User: The target is a DUF1149 family protein from Lactobacillaceae.

Target sequence: MQTKKDPISVDAFHFDRVSPDAEPQQNIQVSLVKIDADDEYLQEADLKAGNIYQIVTPFQVMPQGSGFAVSGQISRVVQLLDFFGTPDEIEQKEMMKLSRPLIEYIETLTYQVTAVALNEGIQLQFTAHETPEEA

Starting minibinder: MRKEIKRLGKEILRLHKKYKRGEFTKKDFEEFLRANFEFNRLVQKEYGLDYLGLYFPNFIFTLFGYPKNYIKAIEELVKEIEEEEQ

Computed backbone of the complex, before any changes:
Amino acid sequence: MQTKKDPISVDAFHFDRVSPDAEPQQNIQVSLVKIDADDEYLQEADLKAGNIYQIVTPFQVMPQGSGFAVSGQISRVVQLLDFFGTPDEIEQKEMMKLSRPLIEYIETLTYQVTAVALNEGIQLQFTAHETPEEA
Amino acid sequence: MRKEIKRLGKEILRLHKKYKRGEFTKKDFEEFLRANFEFNRLVQKEYGLDYLGLYFPNFIFTLFGYPKNYIKAIEELVKEIEEEEQ
């Protein structure tokens, strides 16, 4: 599937020190909302090339025993060229490709902030790969 | 806080029905984001990180498209809580 992608927006990013005994959390959600002509100065000609969506990724992550929590929201506007269906008709592999860069922003921001705030960069891994990441 | 988990689950189910009927607005999407996020937060606190199969390495979900078992799992949890309240 060919796509046109706007720059990723870090809508919010929060870092907090928390008790190492705090209950762990791994709440990351990727949702798509269709953008219609009435919503954001969008022209009808733009929509003829394919549906336009906002990818919205709120998150709250508190690794077990880590002593920190990160939370916020990452988003991005994308156009799915020649696609006119609903979000549930997007193949899972295409959804993973669309979401991965936003997930990487969470990983990158967490590493950089913990490198400074904790004097030890913590590299989170939120990808499906040959070794599952346990949170 | 099983009562609040039930309330949020019912809200998600209501929004899912609107989505299936083609009546889903941007306001409904914003409500879904809030309800779904809080629901998962409370479920993880009450039942553990992976109770609904929502733990991170295996899930990225779209609005009502993935994982396909999500809505069913919410229905079952709400039903379980209601039965315990009898």
């Amino acid at each position: 599937m060919q796509t046109k992608k706007d720059p990723i927006s870090v809508d919010a990013f929060h870092f907090d020190r928390v008790s190492p005994d705090a209950e762990p959390q791994q709440n990351i959600q990727v949702s798509l909302v269709k953008i219609d002509a009435d919503d954001e100065y969008l022209q009808e000609a733009d929509l003829k090339a394919g549906n336009i969506y906002q990818i919205v990724t709120p998150f709250q992550v508190m690794p077990q025993g880590s002593g920190f929590a990160v939370s916020g929201q990452i988003s991005r506007v994308v156009q799915l060229l020649d696609f006119f269906g609903t979000p549930d008709e997007i193949e899972q592999k295409e959804m993973m490709k669309l979401s991965r860069p936003l997930i990487e922003y969470i990983e990158t921001l967490t590493y950089q902030v913990t490198a400074v705030a904790l004097n030890e960069g913590i590299q989170l891994q939120f990808t499906a790969h040959e070794t599952p990441e346990e949170a | 806080m099983r009562k609040e988990i039930k309330r949020l689950g019912k809200e998600i189910l209501r929004l899912h029905k609107k989505y299936k009927r083609g009546e889903f607005t941007k306001k409904d999407f914003e409500e879904f984001l809030r309800a779904n996020f809080e629901f998962n937060r409370l479920v993880q606190k009450e039942y553990g990180l992976d109770y609904l199969g929502l733990y991170f390495p295996n899930f990225i979900f779209t609005l009502f498209g993935y994982p396909k078992n999500y809505i069913k799992a919410i229905e079952e949890l709400v039903k379980e809580i209601e039965e315990e309240e009898q």

All structures and binding changes discussed here are computed predictions, not laboratory measurements.

The first round makes F29→I + F37→Y in the binder. F29 rests on target S31, L32, V33 and V56, while F37 covers N27, P58, F59 and Q60, with a backbone hydrogen bond to N27. What happens?

Model: The variant is a much poorer predicted binder, with no reliable placement on the target. Isoleucine may cover too little of the strand surface, or tyrosine's hydroxyl may fit badly. The starting design remains the running best.

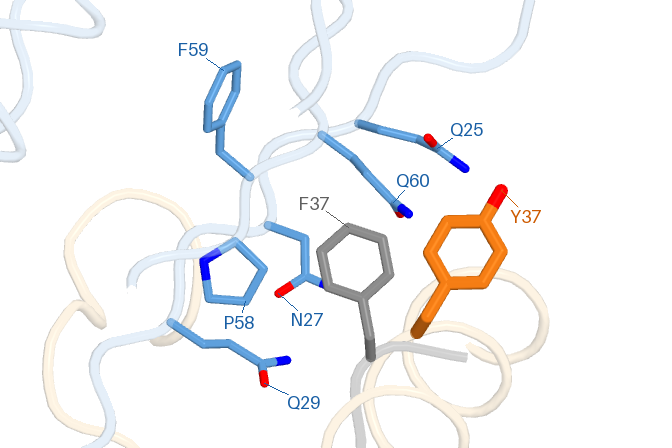
Binder F37→Y is shown near target N27, P58, F59 and Q60, with the old side chain gray, the new one orange and target residues blue. In every panel, a dashed line is a polar contact in that particular model; the description keeps to bonds found in a majority of the models.

User: What about L33→F + F56→H? L33 sits against target V56, and the binder's loop residue F56 grazes target Q26.

Model: That gives a poorer predicted binder, whose pose is too uncertain to read. A ring at 33 might crowd a spot that suits leucine, though the more polar histidine could also contribute.

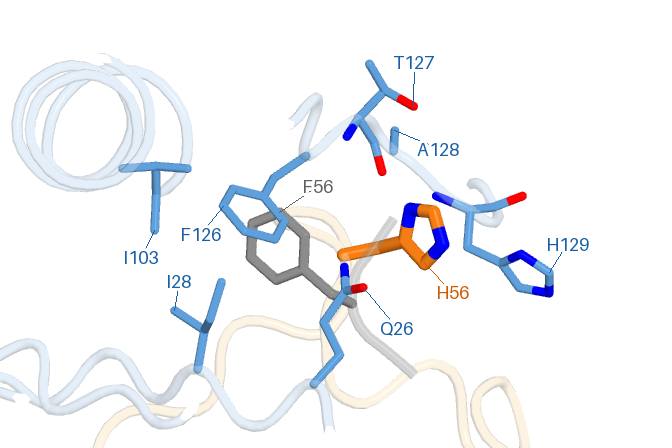
Binder F56→H is shown with target Q26, I28 and F126 to H129.

User: And F37→T + F56→W? F37 lies over the target patch around P58, and F56 just reaches target Q26.

Model: A much poorer predicted binder results, without a dependable pose. Threonine is small and a weak helix former, so it plausibly cannot replace the ring in the second helix. Tryptophan's share is unknown.

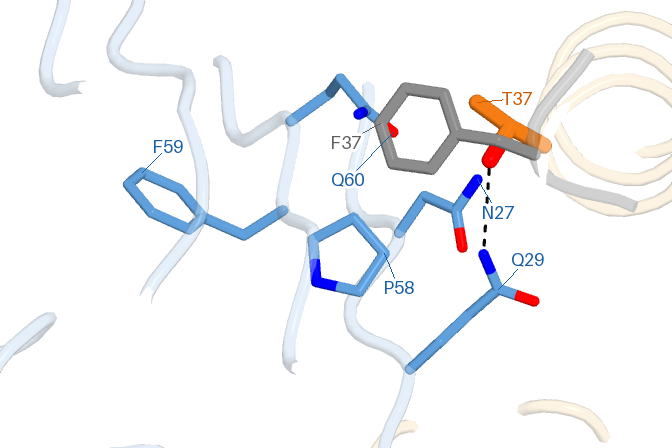
Binder F37→T appears beside target N27, Q29, P58, F59 and Q60.

User: Next is N36→Q + L49→F + P57→S. N36 hydrogen-bonds to target Q29, L49 leans on target P24 and Q25, and P57 brushes target Q26, T127 and A128.

Model: This is a far poorer predicted binder, and its contacts cannot be assigned. A longer amide could misplace the hydrogen bond, phenylalanine could be too bulky, or losing proline could loosen the loop.

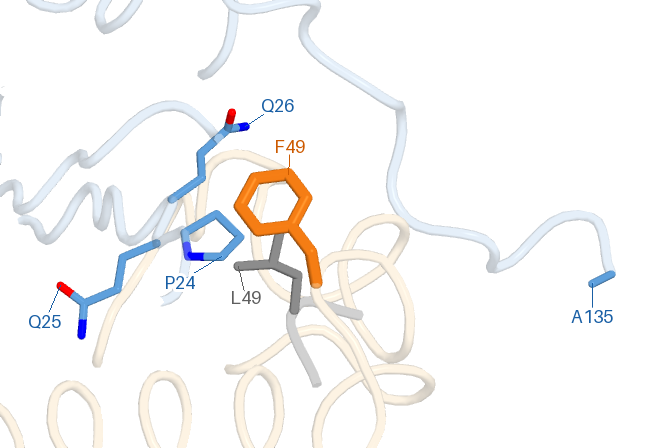
Binder L49→F is drawn with target P24, Q25 and Q26.

User: How does R41→K + P57→S fare? R41 has a backbone hydrogen bond with target Q25, and P57 makes only those glancing contacts.

Model: It is a poorer predicted binder, again with no trustworthy pose. Lysine keeps the charge but has less reach and fewer hydrogen-bond donors than arginine. That may matter, but so may P57→S, which this round shares with the previous one.

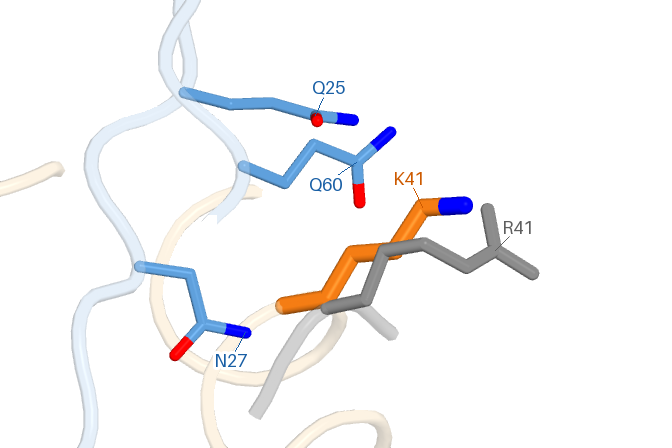
Binder R41→K is shown near target Q25, N27 and Q60.

User: What of K26→R + N58→G? Neither binder residue touches the target consistently.

Model: The pair makes a better predicted binder and becomes the running best. R26 lies against target V33 and hydrogen-bonds to Q54, while G58 skims target Q26, I28 and T127. Binder F59 gains contact with target V30 and I103, though R41 loses its bond to target Q25. Arginine's reach may secure the helix, and glycine may let the loop settle.

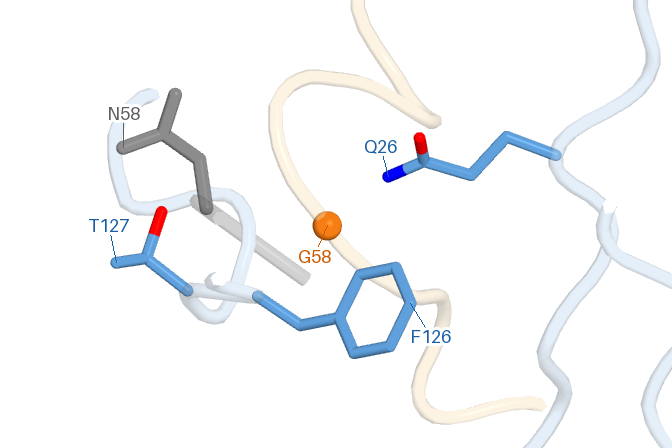
Binder N58→G is shown near target Q26, F126 and T127, with the old binder laid onto the new pose.

User: From that design, what does F29→E + F61→E do? F29 covers target S31 to V33 and V56; F61 meets target V30, M95, M96, S99 and A128.

Model: It yields a much poorer predicted binder that finds no convincing pose. Both rings cover largely nonpolar surfaces, where burying a carboxylate would probably cost its hydration with little in return.

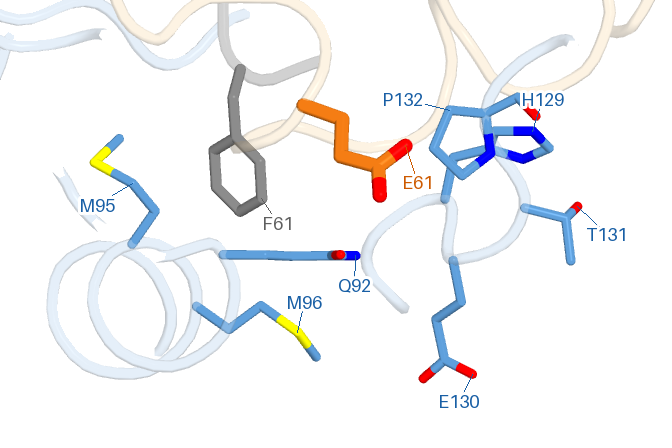
Binder F61→E is shown near target Q92, M95 and M96, with the variant laid onto the earlier design's pose.

User: And R26→N + L52→M? R26 has its contacts with target V33 and Q54, whereas L52 has no regular partner.

Model: The design becomes a far poorer predicted binder, with its placement unresolved. Asparagine is probably too short to reproduce arginine's contacts, although an effect of methionine on the loop cannot be excluded.

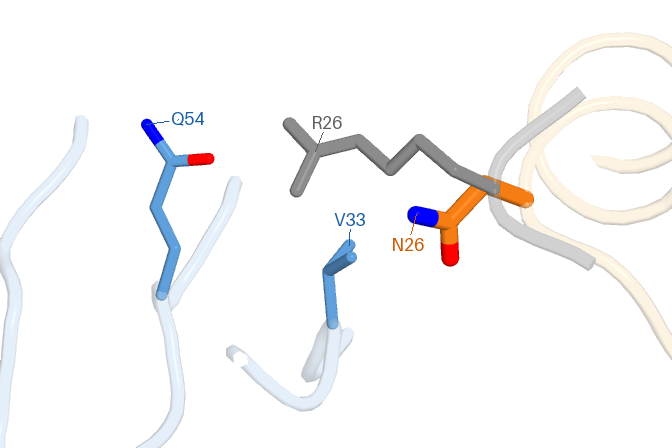
Binder R26→N appears with target V33 and Q54.

User: Consider L49→I + P57→L + F59→K. L49 contacts target P24 and Q25, P57 lightly meets target Q26, Q125 to T127 and H129, and binder F59 nestles among target I28, V30, I103 and A128.

Model: Together they make a poorer predicted binder. I49 keeps its partners and adds target Q26, and L57 reaches target I28, but K59 has no lasting contact. Binder F56 and Y66 also let go of target Q26 and Q92, respectively. Removing the ring from a hydrophobic patch likely outweighs the added contacts.

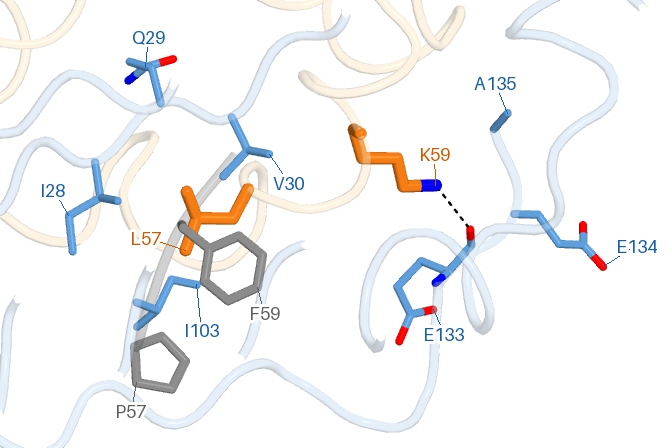
Binder F59→K + P57→L is shown near target I28, V30 and I103, with the old binder laid onto the new pose.

User: What about I12→V + Y55→K + I60→M? I12 has no stable target contact, Y55 grazes target Q26 and H129, and I60 pairs backbone to backbone with target I28 and V30.

Model: This one is a better predicted binder, so all three mutations join the running best. V12 stays unengaged, K55 makes a backbone hydrogen bond with target H129, and M60 keeps the pairing. Binder L33, R41 and L54 pick up target P58, Q25 and H129, respectively, while Y66 loses target Q92. The loop may sit better beside H129, but no single mutation can take the credit.

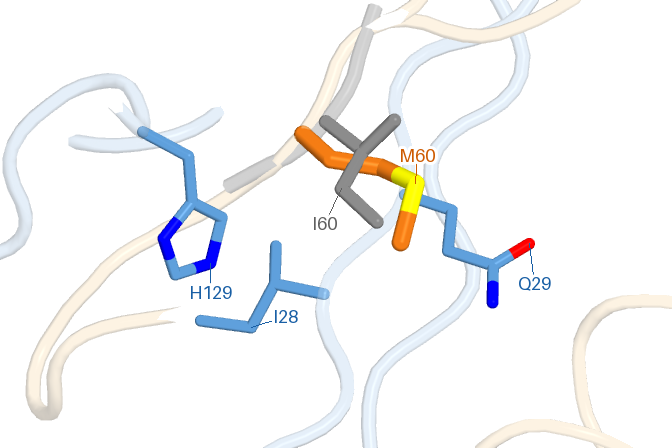
Binder I60→M is drawn with target I28, Q29 and H129.

User: Then F32→Y + T62→S? F32 only brushes target S31. T62 rests on target Q29 and hydrogen-bonds to S31 and the backbone of V30.

Model: The result is a poorer predicted binder. Y32 still brushes target S31, but S62 loses threonine's contacts and merely grazes target D88. Threonine's branched side chain favors an extended backbone, so it may support the strand pairing in a way serine cannot.

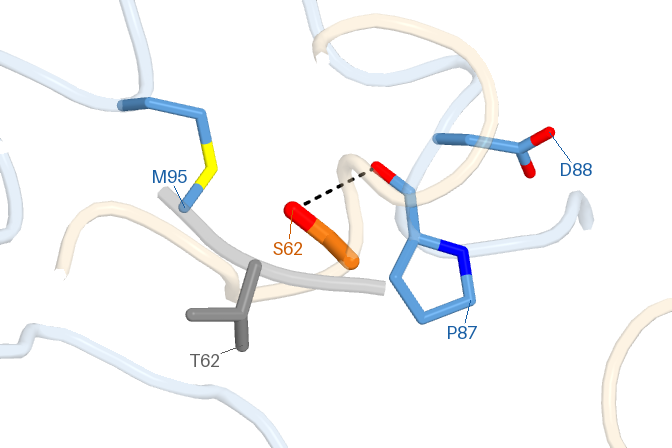
Binder T62→S is shown near target P87, D88 and M95, with the old binder laid onto the new pose.

User: How about F37→Y + L49→Q? F37 spans target N27, Q29 and P58 to Q60, and L49 still leans on target P24 and Q25.

Model: It is a much poorer predicted binder, with no pose to rely on. Tyrosine at 37 has now featured in two large losses, suggesting little room for a hydroxyl. It never appears alone, however, and glutamine also replaces a nonpolar contact residue.

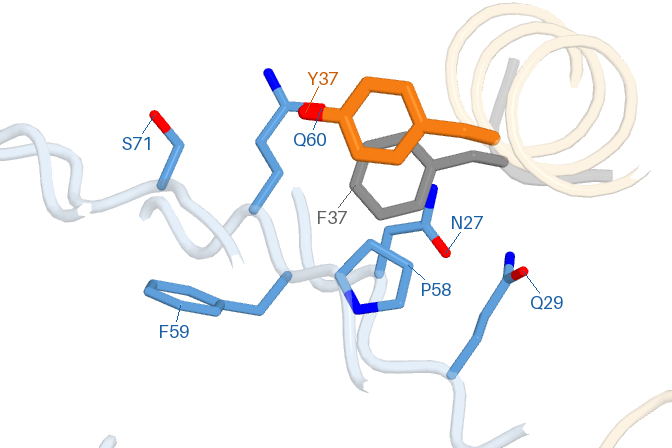
Binder F37→Y appears among target N27, Q29, P58, Q60 and S71.

User: What comes of K45→H + L63→H? K45 hardly reaches target Q25, and L63 has no consistent contact.

Model: It is about as good a predicted binder as the running best, which stays unchanged. H45 rests on and hydrogen-bonds to target Q25, and H63 meets target S31, P87 and M95. Binder F61 and Y66 gain target A128 and Q92, but binder L33, F59 and F64 lose target P58, M96 and S31, respectively. The gains and losses may simply cancel.

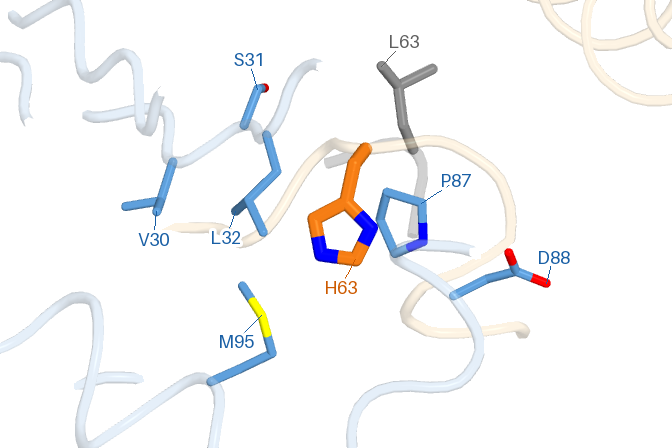
Binder L63→H is shown with target S31, P87, D88 and M95.

User: And F56→G + K68→L? F56 now lies against target Q26, and K68 against target T131.

Model: A better predicted binder emerges and becomes the running best. G56 forms a backbone hydrogen bond with target Q26, while L68 only skims T131. Binder L33 and P57 lose target P58 and F126, respectively. Glycine may allow a backbone shape worth more than the ring's contact, though leucine could help in ways the contacts do not show.

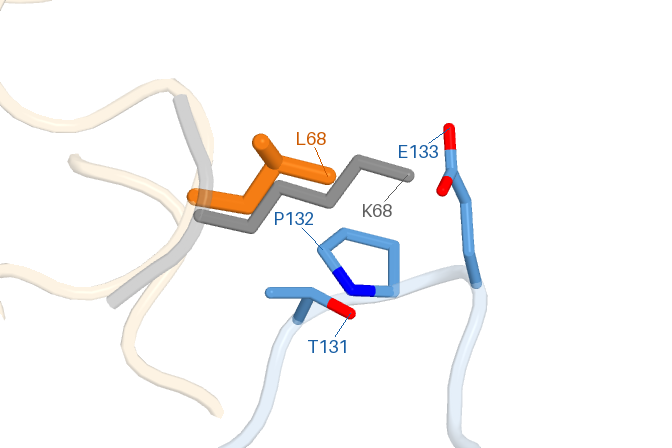
Binder K68→L is drawn beside target T131, P132 and E133.

User: Building on that, what does L33→Q + F37→E do? L33 touches target V56, and F37 still covers the target patch around N27 and P58.

Model: It produces a far poorer predicted binder whose position on the target is unclear. Polar and charged side chains probably spoil the hydrophobic face that the second helix lays on the target's strands.

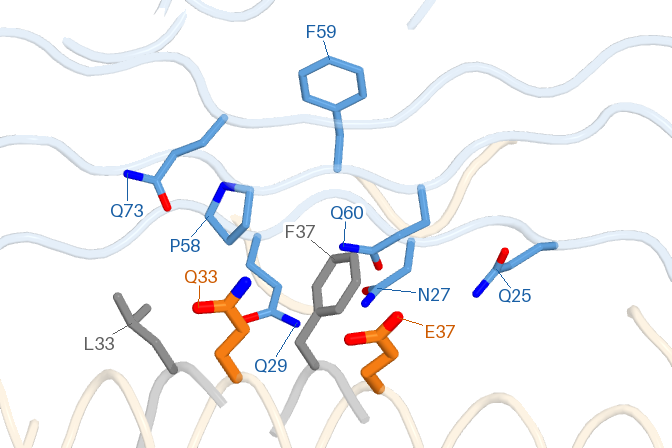
Binder F37→E + L33→Q is shown near target N27, Q29, P58 and Q60.

User: What about G53→Y + L68→E? G53 has no regular target partner, and L68 grazes target T131.

Model: This variant is a much poorer predicted binder. Y53 reaches target H129, but E68 holds no contact and binder F37 loses target Q29. These modest changes hardly explain so large a drop. The loop may need glycine's flexibility, or glutamate may be repelled by the target's acidic tail.

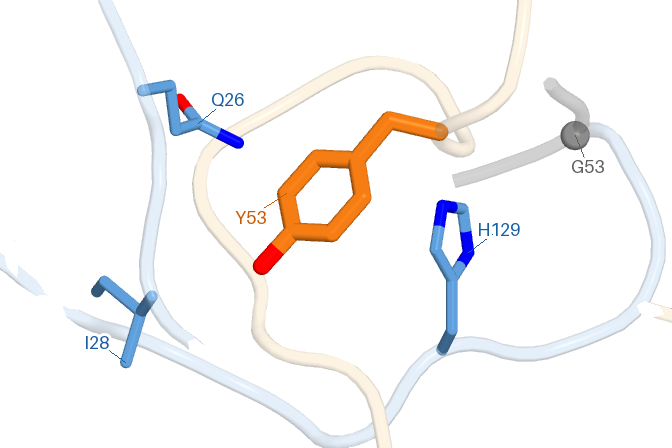
Binder G53→Y is shown near target Q26, I28 and H129, with the old binder laid onto the new pose.

User: And G56→F + Y66→K + L68→E? G56 has its backbone bond with target Q26, Y66 has no steady partner, and L68 skims target T131.

Model: These give a far poorer predicted binder. F56 rests on target Q26 without the hydrogen bond, K66 just reaches target E130, and E68 is unengaged. Binder Y19, K55 and P57 gain packing with target P87, H129 and Q125, respectively, while R26 loses target V33. Losing glycine and adding a negative charge at 68 are both plausible causes.

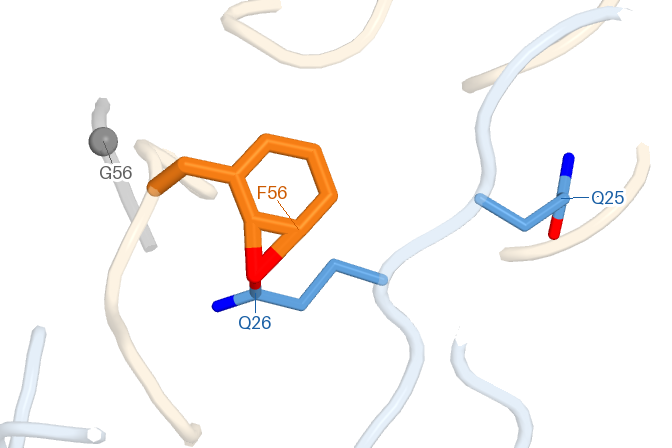
Binder G56→F appears beside target Q25 and Q26.

User: How does G53→Y + G56→F fare? Of these two glycines, only G56 has a steady contact, its bond with target Q26.

Model: It too is a much poorer predicted binder. Y53 meets target H129, which binder L54 loses, and F56 has no lasting contact. Binder F59 also slips off target M96 and F126. Replacing both glycines with rings may reshape the loop and disturb the anchor further along.

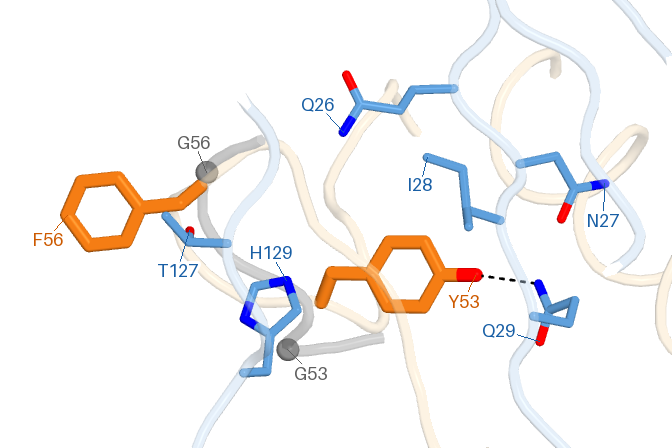
Binder G53→Y + G56→F is shown near target Q26, I28 and H129, with the old binder laid onto the new pose.

User: What of K3→E + G53→Y + G56→F? K3 and G53 have no consistent target contact, and G56 bonds to target Q26.

Model: Against the running best, it is again a much poorer predicted binder. None of the new residues holds a contact, and binder L54 and F59 lose the same partners as before. K3→E, in the first helix, brings no evident rescue, which fits a problem in the loop.

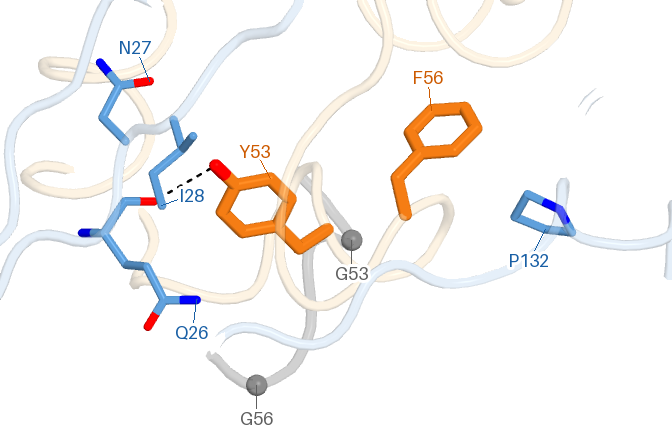
Binder G53→Y + G56→F is drawn with target Q26, N27, I28 and P132.

User: Which design is best overall?

Model: The one carrying I12→V + K26→R + Y55→K + F56→G + N58→G + I60→M + K68→L. It is a far better predicted binder than the start, and its interface is modelled with confidence.

Final sequence: MRKEIKRLGKEVLRLHKKYKRGEFTRKDFEEFLRANFEFNRLVQKEYGLDYLGLKGPGFMFTLFGYPLNYIKAIEELVKEIEEEEQ

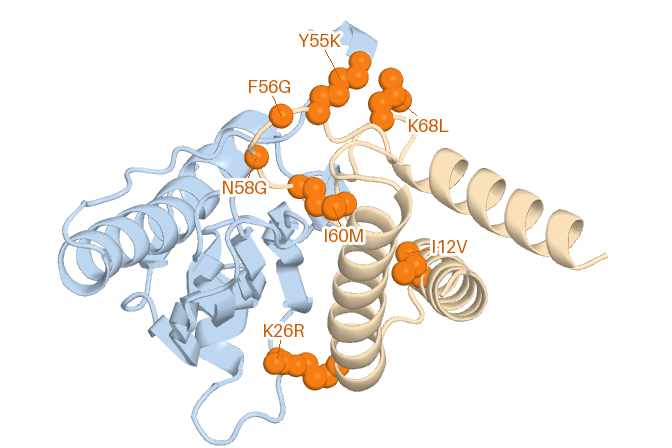
The final complex shows the target in pale blue and the binder in pale orange, with side chains that differ from the start as orange spheres.

User: What does this target want from a binder?

Model: The predictions favor a helix with a hydrophobic face on the target's strands: F29 and L33 near target V56, and F37 over target P58 to Q60. Polar residues flank that face, with the long R26 reaching target Q54, and N36, R41 and Q44 bonding to target Q29, Q25 and Q26, respectively. Just beyond, L49 covers target P24 and Q25.

They also favor a loop that pairs its backbone with the target's, through M60 and T62 along target I28 and V30, and through binder F59 along target T127 and H129. The rings of binder F59, F61 and F64 cover the nonpolar surface formed by target V30, L32, M95, M96 and I103. Threonine is preferred at 62, and glycines at 53, 56 and 58 probably help the loop fit.

Because the mutations came in groups, individual preferences remain inferences. With that caution, the predictions argue against charges at 29, 37, 59 or 61, tyrosine or threonine at 37, a short side chain at 26, rings in place of G53 and G56, and glutamate at 68.